# Nanobody design against a CsgD family regulator

Target, a DNA-binding CsgD family transcriptional regulator from Arthrobacter bambusae: MMHAAAGSPFAARISADSSALDWIPADVSVLVIASDGSFSELPGRPAGEQLADGSSLRAAIARQWRSLPPCWRFLWIAPVHGSWHRVSVLRHRADSALVTERRMDPFRGLTRREVDVLHLVADGKTNAEIAQLLWVSTSTVSKHVEHLLQKLGTRSRVGLASTAIREGLHLLESPGLPHYSVTEQPLGLPRPDLDT

Starting nanobody, numbered sequentially along the chain: QVQLVESGGGLVQAGGSLRLSCVVSGSVSDDYSIGWYRQAPGKQRELVAAIRSDGDTKYVDSVKGRFTISKDNAKKTVYLQMNSLKPEDTADYFCNLEDWGSPDGEVWGQGTQVTVSS

Co-folded model of the target and the binder:
């Protein structure tokens, strides 16, 4: 099949056709990632804050986009402000992907910690495994599962898992795993005065 | 409304000791942890030690046996006792609260600098 040498034919075709982006709302950030992990902005569509050069979201996508399903949507909660963003990675053949990012409101008032628990429930973890991964008590996990059941309007763990998948509430990186690598904490935060 | 105030940083000779304090003001639930993180110039912020509300602790390997985290519930203070300090321990040290009983219950302190001279 067609193979790109140093850049992505997909990115080049998108860039050459100004109408190719007309169906993407102006408030959606777009980038292309090539097989070598490099990102390209598209003419007339500068990257938004979450997809800025050097951002943690770019780094997270670059590490694992090849292992994602061909069309994958996930939730990104910004490390600095806690804002919610819907991110999509649409793979084009084996050699590139279109990345989109858009701000969203928190789904049904879920907290970041409820999302962490929901992700791990949807990943098939037990309450004991979740407690171990997040370094909390099993009673804390149980309380969060109860809150999730209430907020999502379901009565079962299967219902939680199906809601997470249907609503795209999976995180890109599994919660808890960065705790075994101390280098995976929020990057570039020398101090917590971001709202001053 | 929770605030964290760090203190106890400073300049110390290699082999010396310091005790960092993190005073917690405001209301926290029964389900929390408090951790000390550090960030050296040009490096990413890393966990050093953490203590959970039930008293359980964890440490990064490079500080085990040298650093001890503890808490005083009456004073709402978490301590990091840092012994046998090395120049590679030089960093800004930050206190972090994770309150699992509160929505969006993560709080950072402003940090305190530790410099270990040879």
């Amino acid at each position: 099949m067609m193979h790109a040498a140093a850049g992505s034919p997909f990115a080049a075709r998108i860039s050459a056709d100004s109408s190719a982006l007309d169906w993407i709302p102006a408030d959606v950030s777009v980038l292309v990632i090539a097989s070598d992990g490099s990102f390209s902005e598209l003419p007339g569509r500068p990257a938004g804050e979450q997809l800025a050069d050097g951002s943690s979201l770019r780094a997270a996508i670059a590490r694992q986009w090849r292992s994602l399903p061909p069309c994958w949507r996930f939730l990104w909660i910004a490390p600095v402000h806690g804002s919610w963003h819907r991110v999509s990675v649409l793979r084009h053949r084996a050699d590139s992907a279109l990345v989109t990012e858009r701000r969203m409101d928190p789904f049904r008032g879920l907290t970041r910690r409820e999302v962490d628990v929901l992700h791990l429930v949807a990943d098939g973890k037990t309450n004991a495994e979740i407690a171990q991964l997040l370094w909390v008590s099993t009673s804390t996990v149980s309380k969060h599962v109860e809150h999730l059941l209430q907020k999502l309007g379901t009565r079962s763990r299967v219902g939680l898992a199906s809601t997470a998948i249907r609503e795209g509430l999976h995180l890109l990186e599994s919660p808890g795993l960065p705790h075994y690598s101390v280098t995976e904490q929020p990057l570039g935060l020398p101090r917590p005065d971001l709202d001053t | 409304q929770v605030q964290l105030v760090e203190s106890g940083g400073g300049l110390v000779q290699a082999g010396g000791s310091l005790r960092l304090s993190c005073v917690v003001s405001g209301s926290v639930s029964d389900d929390y942890s408090i951790g000390w993180y550090r960030q050296a110039p040009g490096k990413q912020r890393e966990l050093v030690a953490a203590i959970r509300s039930d008293g359980d602790t964890k440490y990064v390997d490079s500080v085990k046996g040298r650093f001890t985290i503890s808490k005083d519930n009456a004073k709402k203070t978490v301590y990091l006792q840092m012994n046998s300090l090395k120049p590679e321990d030089t960093a800004d040290y930050f206190c972090n609260l994770e309150d699992w009983g509160s929505p969006d219950g993560e709080v950072w302190g402003q940090g305190t600098q530790v410099t270990v001279s040879s």

Nothing here was measured in a lab: every structure and outcome is a computed prediction.

## Trial 1: S33T + E98R

Problem: Binder Ser33 in CDR1 rests on target Trp135, and Glu98 in CDR3 forms a salt bridge with target Arg113. Does S33T + E98R hurt or help predicted binding?

Solution: It helps, and becomes the parent. Thr33 stays on Trp135. In a shifted pose, Arg98 lies against target Arg113 and Pro178 and hydrogen-bonds to the Gly176 backbone. These contacts may offset the like charges, though neither change is tested alone.

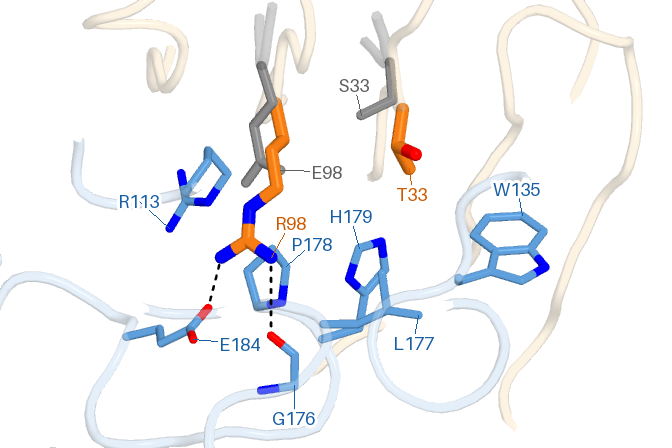
E98R and S33T near target Arg113, Trp135 and Pro178, with old side chains gray, new ones orange and target residues blue. Here and below, any dashes link polar atoms that lie close in one sampled model; the text follows the consensus of the predictions, so the two can differ.

## Trial 2: R52N + R98Y

Problem: Binder Arg52 in CDR2 touches target Trp135, while Arg98 contacts target Arg113, Gly176 and Pro178. With R52N + R98Y, is the prediction a gain, a loss or no real change?

Solution: A large loss, so the parent stays. Asn52 still touches Trp135, but Tyr98 keeps only Arg113. Losing arginine's positive charge beside the tryptophan ring could matter, as could the missing contacts at 98.

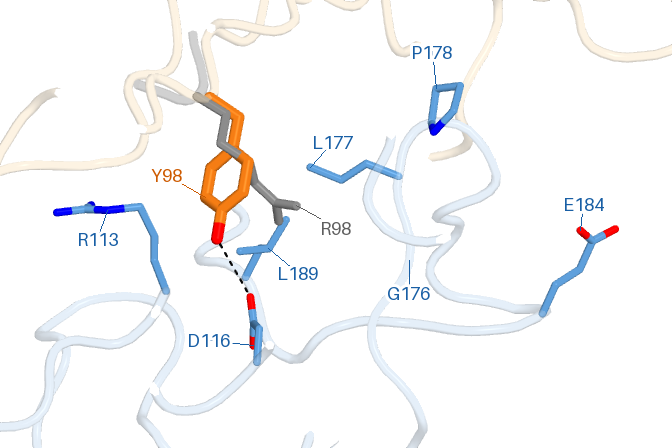
R98Y near target Arg113, Gly176 and Pro178.

## Trial 3: G35D + A50I

Problem: Binder Gly35 in CDR1 has no consistent target contact, and Ala50 in CDR2 touches target Trp135. Would G35D + A50I make a stronger or weaker predicted binder?

Solution: Weaker, and it is dropped. Ile50 adds target Leu177, but the pose moves and binder Arg98 loses its hydrogen bond. Asp35 finds no steady partner. Extra bulk or an unpaired charge may disturb the fit.

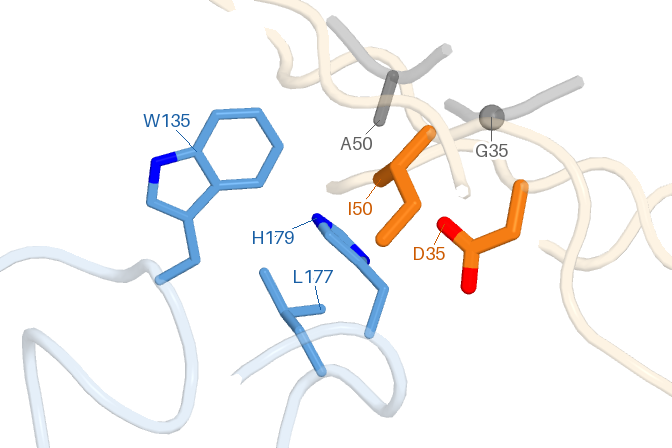
A50I and G35D with target Trp135, Leu177 and His179.

## Trial 4: T57S + G105V

Problem: Binder Thr57 in CDR2 grazes target Trp135, and Gly105 in CDR3 makes no lasting contact. How does predicted binding shift, if at all, with T57S + G105V?

Solution: Upward, giving a new parent. Neither position gains a contact, but as the pose adjusts, binder Asp31 hydrogen-bonds to target Ser137 and binder Asp104 to target Thr111. The benefit seems indirect; valine might stiffen CDR3.

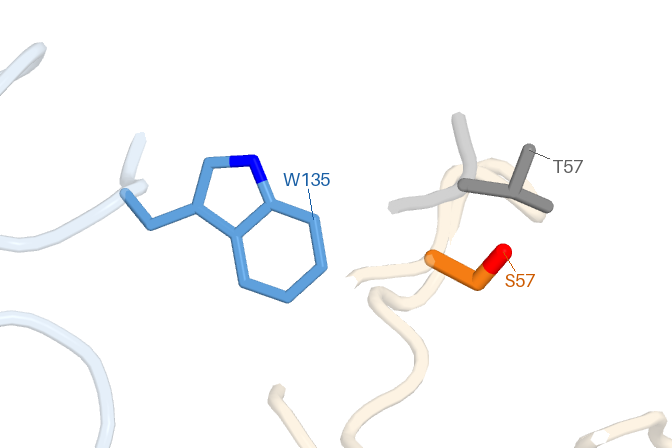
T57S beside target Trp135.

## Trial 5: A50M + D104E + E106D

Problem: Binder Ala50 now only brushes target Trp135. In CDR3, Asp104 hydrogen-bonds to target Thr111 and His144, and Glu106 pairs with target Arg113. Is A50M + D104E + E106D expected to hurt or help?

Solution: It hurts badly and is discarded. Met50 reaches target Trp135, Leu177 and Pro178, and both acids keep those polar links. The pose shifts, but the contacts do not explain the loss.

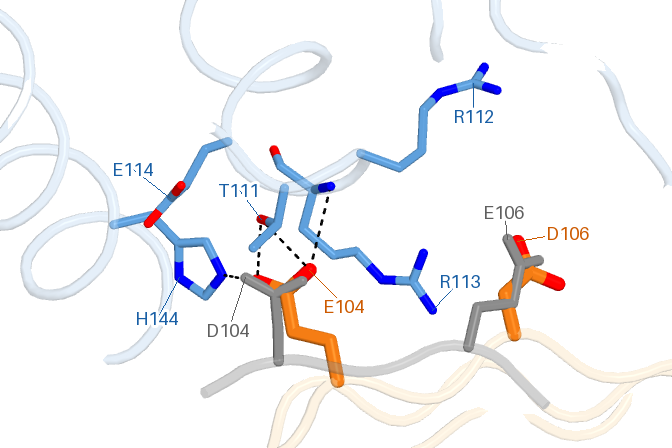
D104E and E106D near target Thr111, Arg113 and His144.

## Trial 6: R52K + G101L

Problem: Binder Arg52 lies on target Trp135, and Gly101 in CDR3 skims target His144. Does R52K + G101L bring a predicted gain, a loss or neither?

Solution: A large loss; the parent stands. Lys52 keeps Trp135. Leu101 meets target Thr140, which binder Trp100 loses, and binder Asp104 leaves target Thr111. Leucine may displace the loop, and lysine may poorly replace arginine's flat tip.

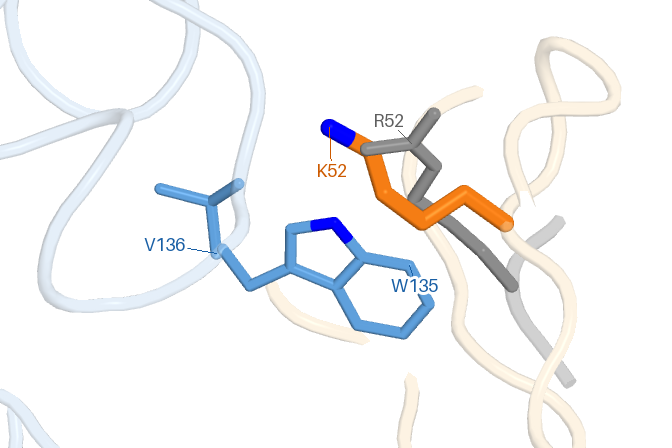
R52K beside target Trp135 and Val136.

## Trial 7: D31E + R52G

Problem: Binder Asp31 in CDR1 hydrogen-bonds to target Ser137 and Thr140, and Arg52 rests on target Trp135. Would D31E + R52G be stronger or weaker in the prediction?

Solution: Much weaker, and it is not kept. Glu31 preserves the hydrogen bonds and adds contact with target Val136, while Gly52 hardly reaches Trp135. Uncovering that ring is the likelier cost.

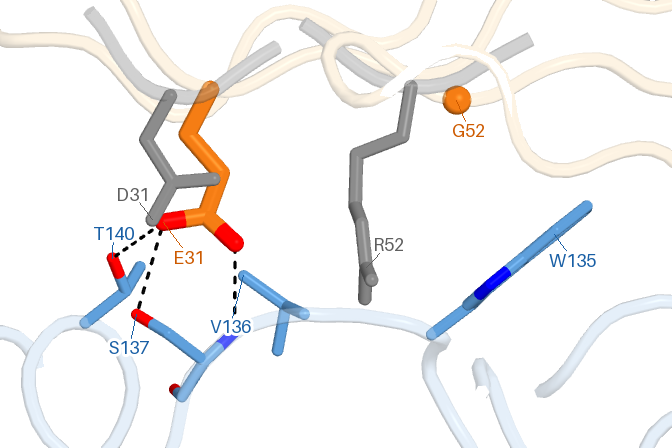
D31E and R52G with target Trp135, Val136, Ser137 and Thr140.

## Trial 8: D31E + D56E + R98I

Problem: Binder Asp31 bonds to target Ser137 and Thr140, Asp56 in CDR2 touches target Trp135, and Arg98 sits against target Arg113. Which way, if any, does D31E + D56E + R98I move predicted binding?

Solution: Upward, and this becomes the parent. Glu31 again adds target Val136, Glu56 stays on Trp135, and Ile98 contacts Arg113 without charge repulsion. That relief plausibly contributes, though the credit cannot be divided. Since D31E is tolerated here, R52G probably caused the previous loss.

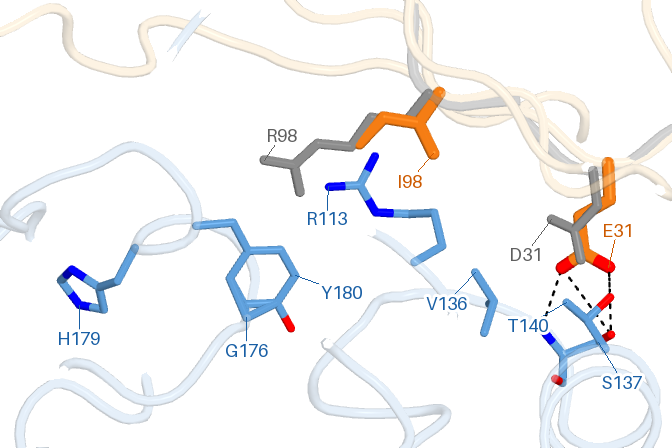
D31E and R98I near target Arg113, Val136, Ser137 and Thr140.

## Trial 9: R52Q + W100R + G101S

Problem: Binder Arg52 touches target Trp135, and Gly101 grazes target His144. Trp100 in CDR3 nestles among target Arg113, Leu134, Val136, Thr140 and His144. Does R52Q + W100R + G101S hurt or help predicted binding?

Solution: It hurts severely and is dropped. No reliable pose emerges, so new contacts are unknown. Arginine probably suits a partly hydrophobic pocket beside Arg113 poorly, but the other changes may share the blame.

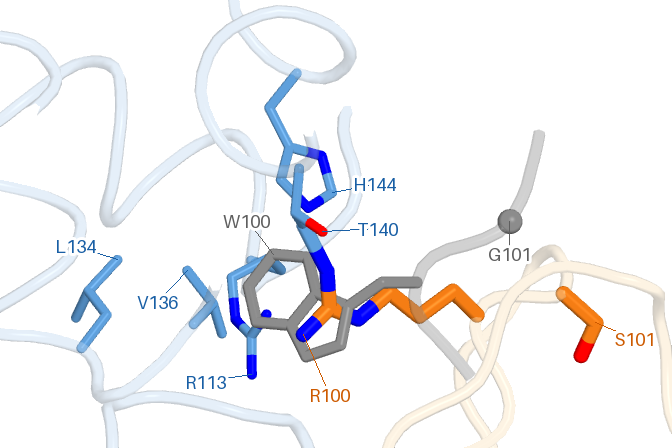
W100R and G101S with target Arg113, Leu134, Val136, Thr140 and His144.

## Trial 10: Y59W + G101L

Problem: Binder Tyr59 in CDR2 has no regular target contact, and Gly101 lightly touches target His144. Is Y59W + G101L a predicted gain, a loss or neither?

Solution: A large loss, leaving the parent in place. Trp59 gains no steady contact, Leu101 only brushes target Thr140 and Lys143, and binder Asp104 loses target Arg113 and its bond to His144. As in trial 6, leucine may be distorting CDR3.

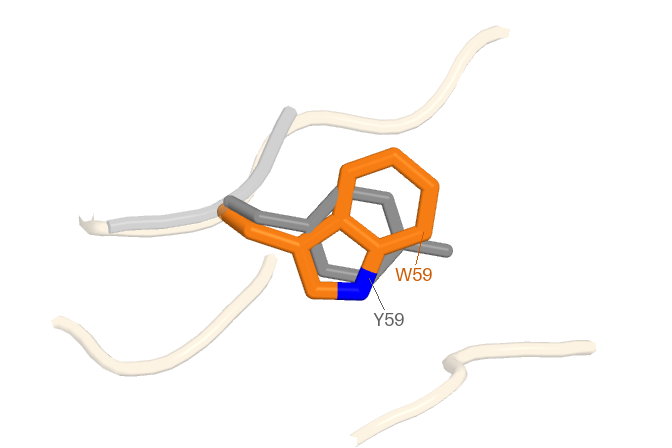
Y59W, with no target residue close enough to draw.

## Trial 11: A50T + E106K

Problem: Binder Ala50 skims target Trp135, and Glu106 forms a salt bridge with target Arg113. Would A50T + E106K give stronger or weaker modelled binding?

Solution: Much weaker, so it is set aside. Thr50 makes fuller contact with Trp135, but Lys106 trades the salt bridge for target Tyr180, and binder Asp104 loses target Thr111 and Arg113. Reversing the charge probably loosens the loop's hold.

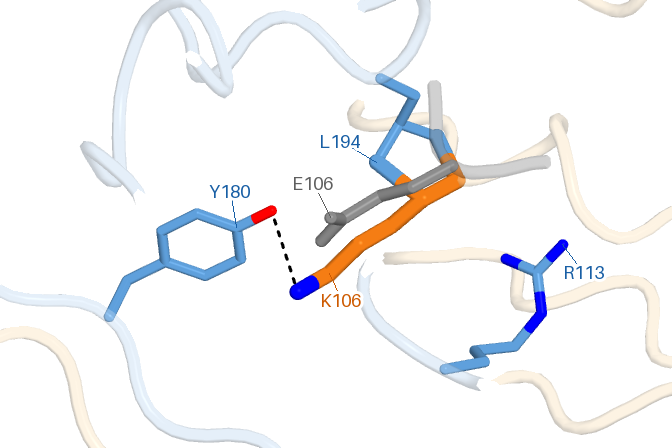
E106K with target Arg113, Tyr180 and Leu194.

## Trial 12: K58R + I98F + G101E

Problem: Binder Lys58 in CDR2 touches target Trp135, Ile98 touches target Arg113, and Gly101 grazes target His144. How does computed binding respond to K58R + I98F + G101E?

Solution: It falls sharply, and the parent remains. Arg58 and Phe98 keep the same partners, and Glu101 gains a salt bridge to target Lys143. However, binder Asp104 loses Arg113 and its bond to target Thr111, suggesting that the larger side chains reposition CDR3.

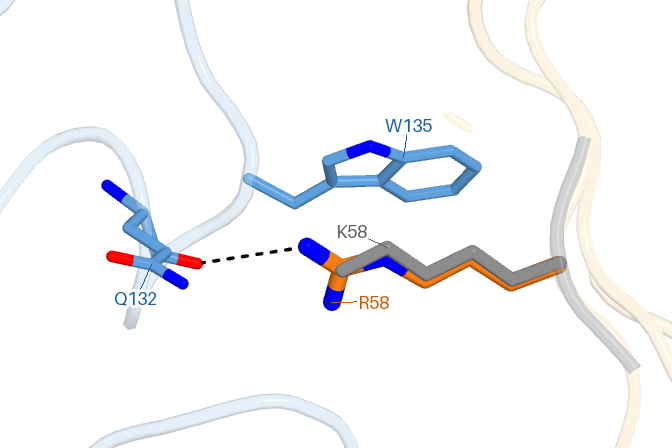
K58R near target Gln132 and Trp135, with the old binder overlaid on the new pose.

## Trial 13: G101L + S102E

Problem: In CDR3, binder Gly101 and Ser102 lightly touch target His144 and His147, respectively. Is G101L + S102E predicted to hurt or help?

Solution: It hurts greatly and is discarded. Leu101 just reaches target Thr140, Glu102 finds no steady partner, and binder Asp104 loses its bond to His144. Repeated losses with different companion changes suggest that 101 needs glycine's small size or backbone freedom.

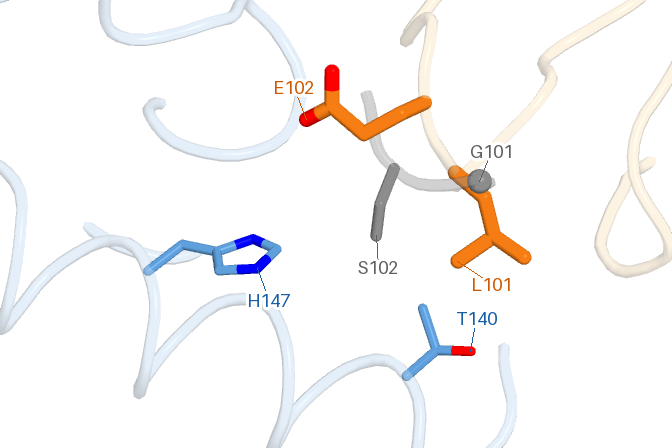
G101L and S102E near target Thr140 and His147.

## Trial 14: E56D + S57T + D104A

Problem: Binder Glu56 touches target Trp135 and Ser57 grazes it. Asp104 hydrogen-bonds to target Thr111 and His144, close to the like charge of Glu114. Does E56D + S57T + D104A yield a predicted gain, a loss or neither?

Solution: A loss, so the parent stays. The two reversions keep their contacts, whereas Ala104 touches only target Arg113. The missing hydrogen bonds probably outweigh any relief from repulsion, though the reversions may also count.

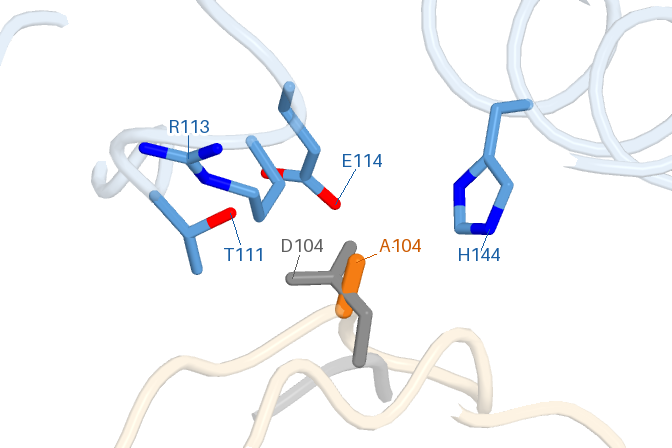
D104A with target Thr111, Arg113, Glu114 and His144.

## Trial 15: A50P + K58R

Problem: Binder Ala50 brushes target Trp135, and Lys58 lies against it. Would A50P + K58R be a stronger or weaker predicted binder?

Solution: Weaker, and it is dropped. Pro50 contacts Trp135 and target Leu177, and Arg58 adds a hydrogen bond to target Gln132. These gains leave the loss unexplained, although every replacement of Ala50 accompanies a shifted pose, hinting at limited room.

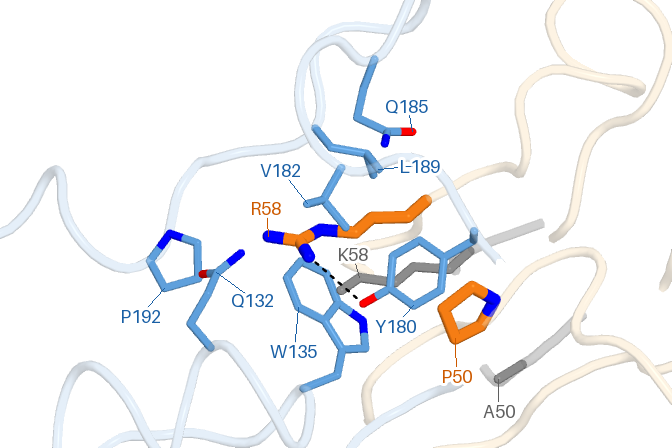
K58R and A50P near target Gln132 and Trp135.

## Trial 16: I51L + E106Y

Problem: Binder Ile51 in CDR2 scarcely touches target Trp135, and Glu106 pairs with target Arg113. Where does I51L + E106Y move predicted binding, if anywhere?

Solution: Far downward; the parent is retained. Leu51 remains marginal, while Tyr106 lies against target Arg112 and Arg113 without a salt bridge. Lost charge pairing may contribute, but Asp106 kept it in another losing design, so length could matter too.

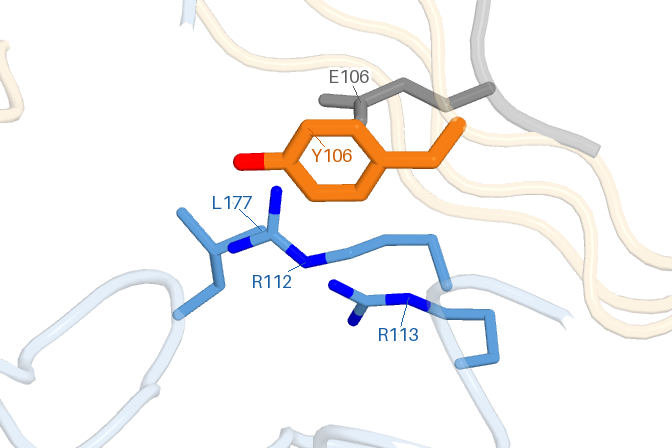
E106Y with target Arg112, Arg113 and Leu177.

## Trial 17: R52V + D104E

Problem: Binder Arg52 rests on target Trp135, and Asp104 hydrogen-bonds to target Thr111 and His144. Does R52V + D104E hurt or help modelled binding?

Solution: It hurts badly and is not kept. In a different pose, Val52 leaves Trp135 for target Val136 and Ser137, and Glu104 keeps Thr111 but loses His144. Either change could unseat the binder.

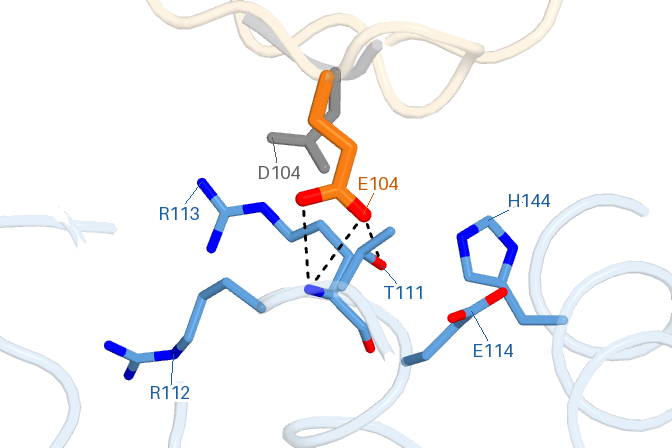
D104E near target Thr111, Arg113 and His144, with the old binder overlaid on the new pose.

## The final design

The best design comes from trial 8 and carries D31E + S33T + D56E + T57S + E98I + G105V. Its predicted binding is far better than the start's, with a confidently modelled interface.

Final sequence: QVQLVESGGGLVQAGGSLRLSCVVSGSVSDEYTIGWYRQAPGKQRELVAAIRSDGESKYVDSVKGRFTISKDNAKKTVYLQMNSLKPEDTADYFCNLIDWGSPDVEVWGQGTQVTVSS

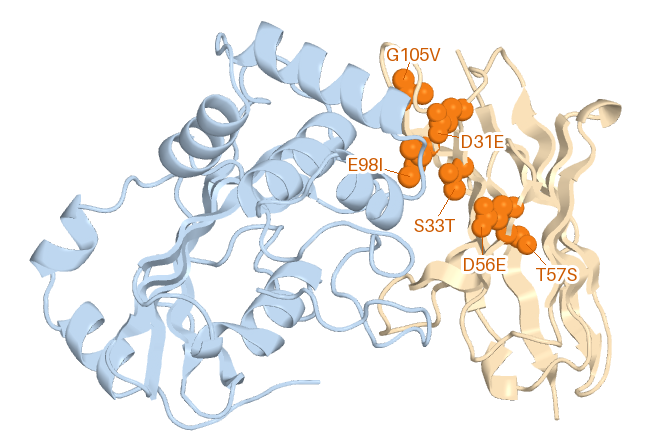
The whole final complex, with the target pale blue, the binder pale orange and side chains that differ from the start as orange spheres.

## What this target wants

The predictions favor covering target Trp135 with binder Thr33, Arg52, Glu56 and Lys58. Every design that replaces Arg52 fares far worse, even with lysine, suggesting a need for a long, flat, positive side chain. Nearby, an acid at binder position 31 hydrogen-bonds to target Ser137 and Thr140.

Around target Arg113 and His144, they favor the large aromatic Trp100, the compact hydrophobic Ile98, the short hydrogen-bonding Asp104 and the longer, salt-bridging Glu106. Binder framework residues add contacts with target Ser56, Val80 and Pro178, but are never varied.

The predictions discourage enlarging binder Ala50 or Gly101, placing aromatics at 98, and swapping the acids at 104 and 106. These are inferences, since every trial combines changes. Extra contacts often accompany a predicted loss, especially when binder Asp104 is pulled from its partners.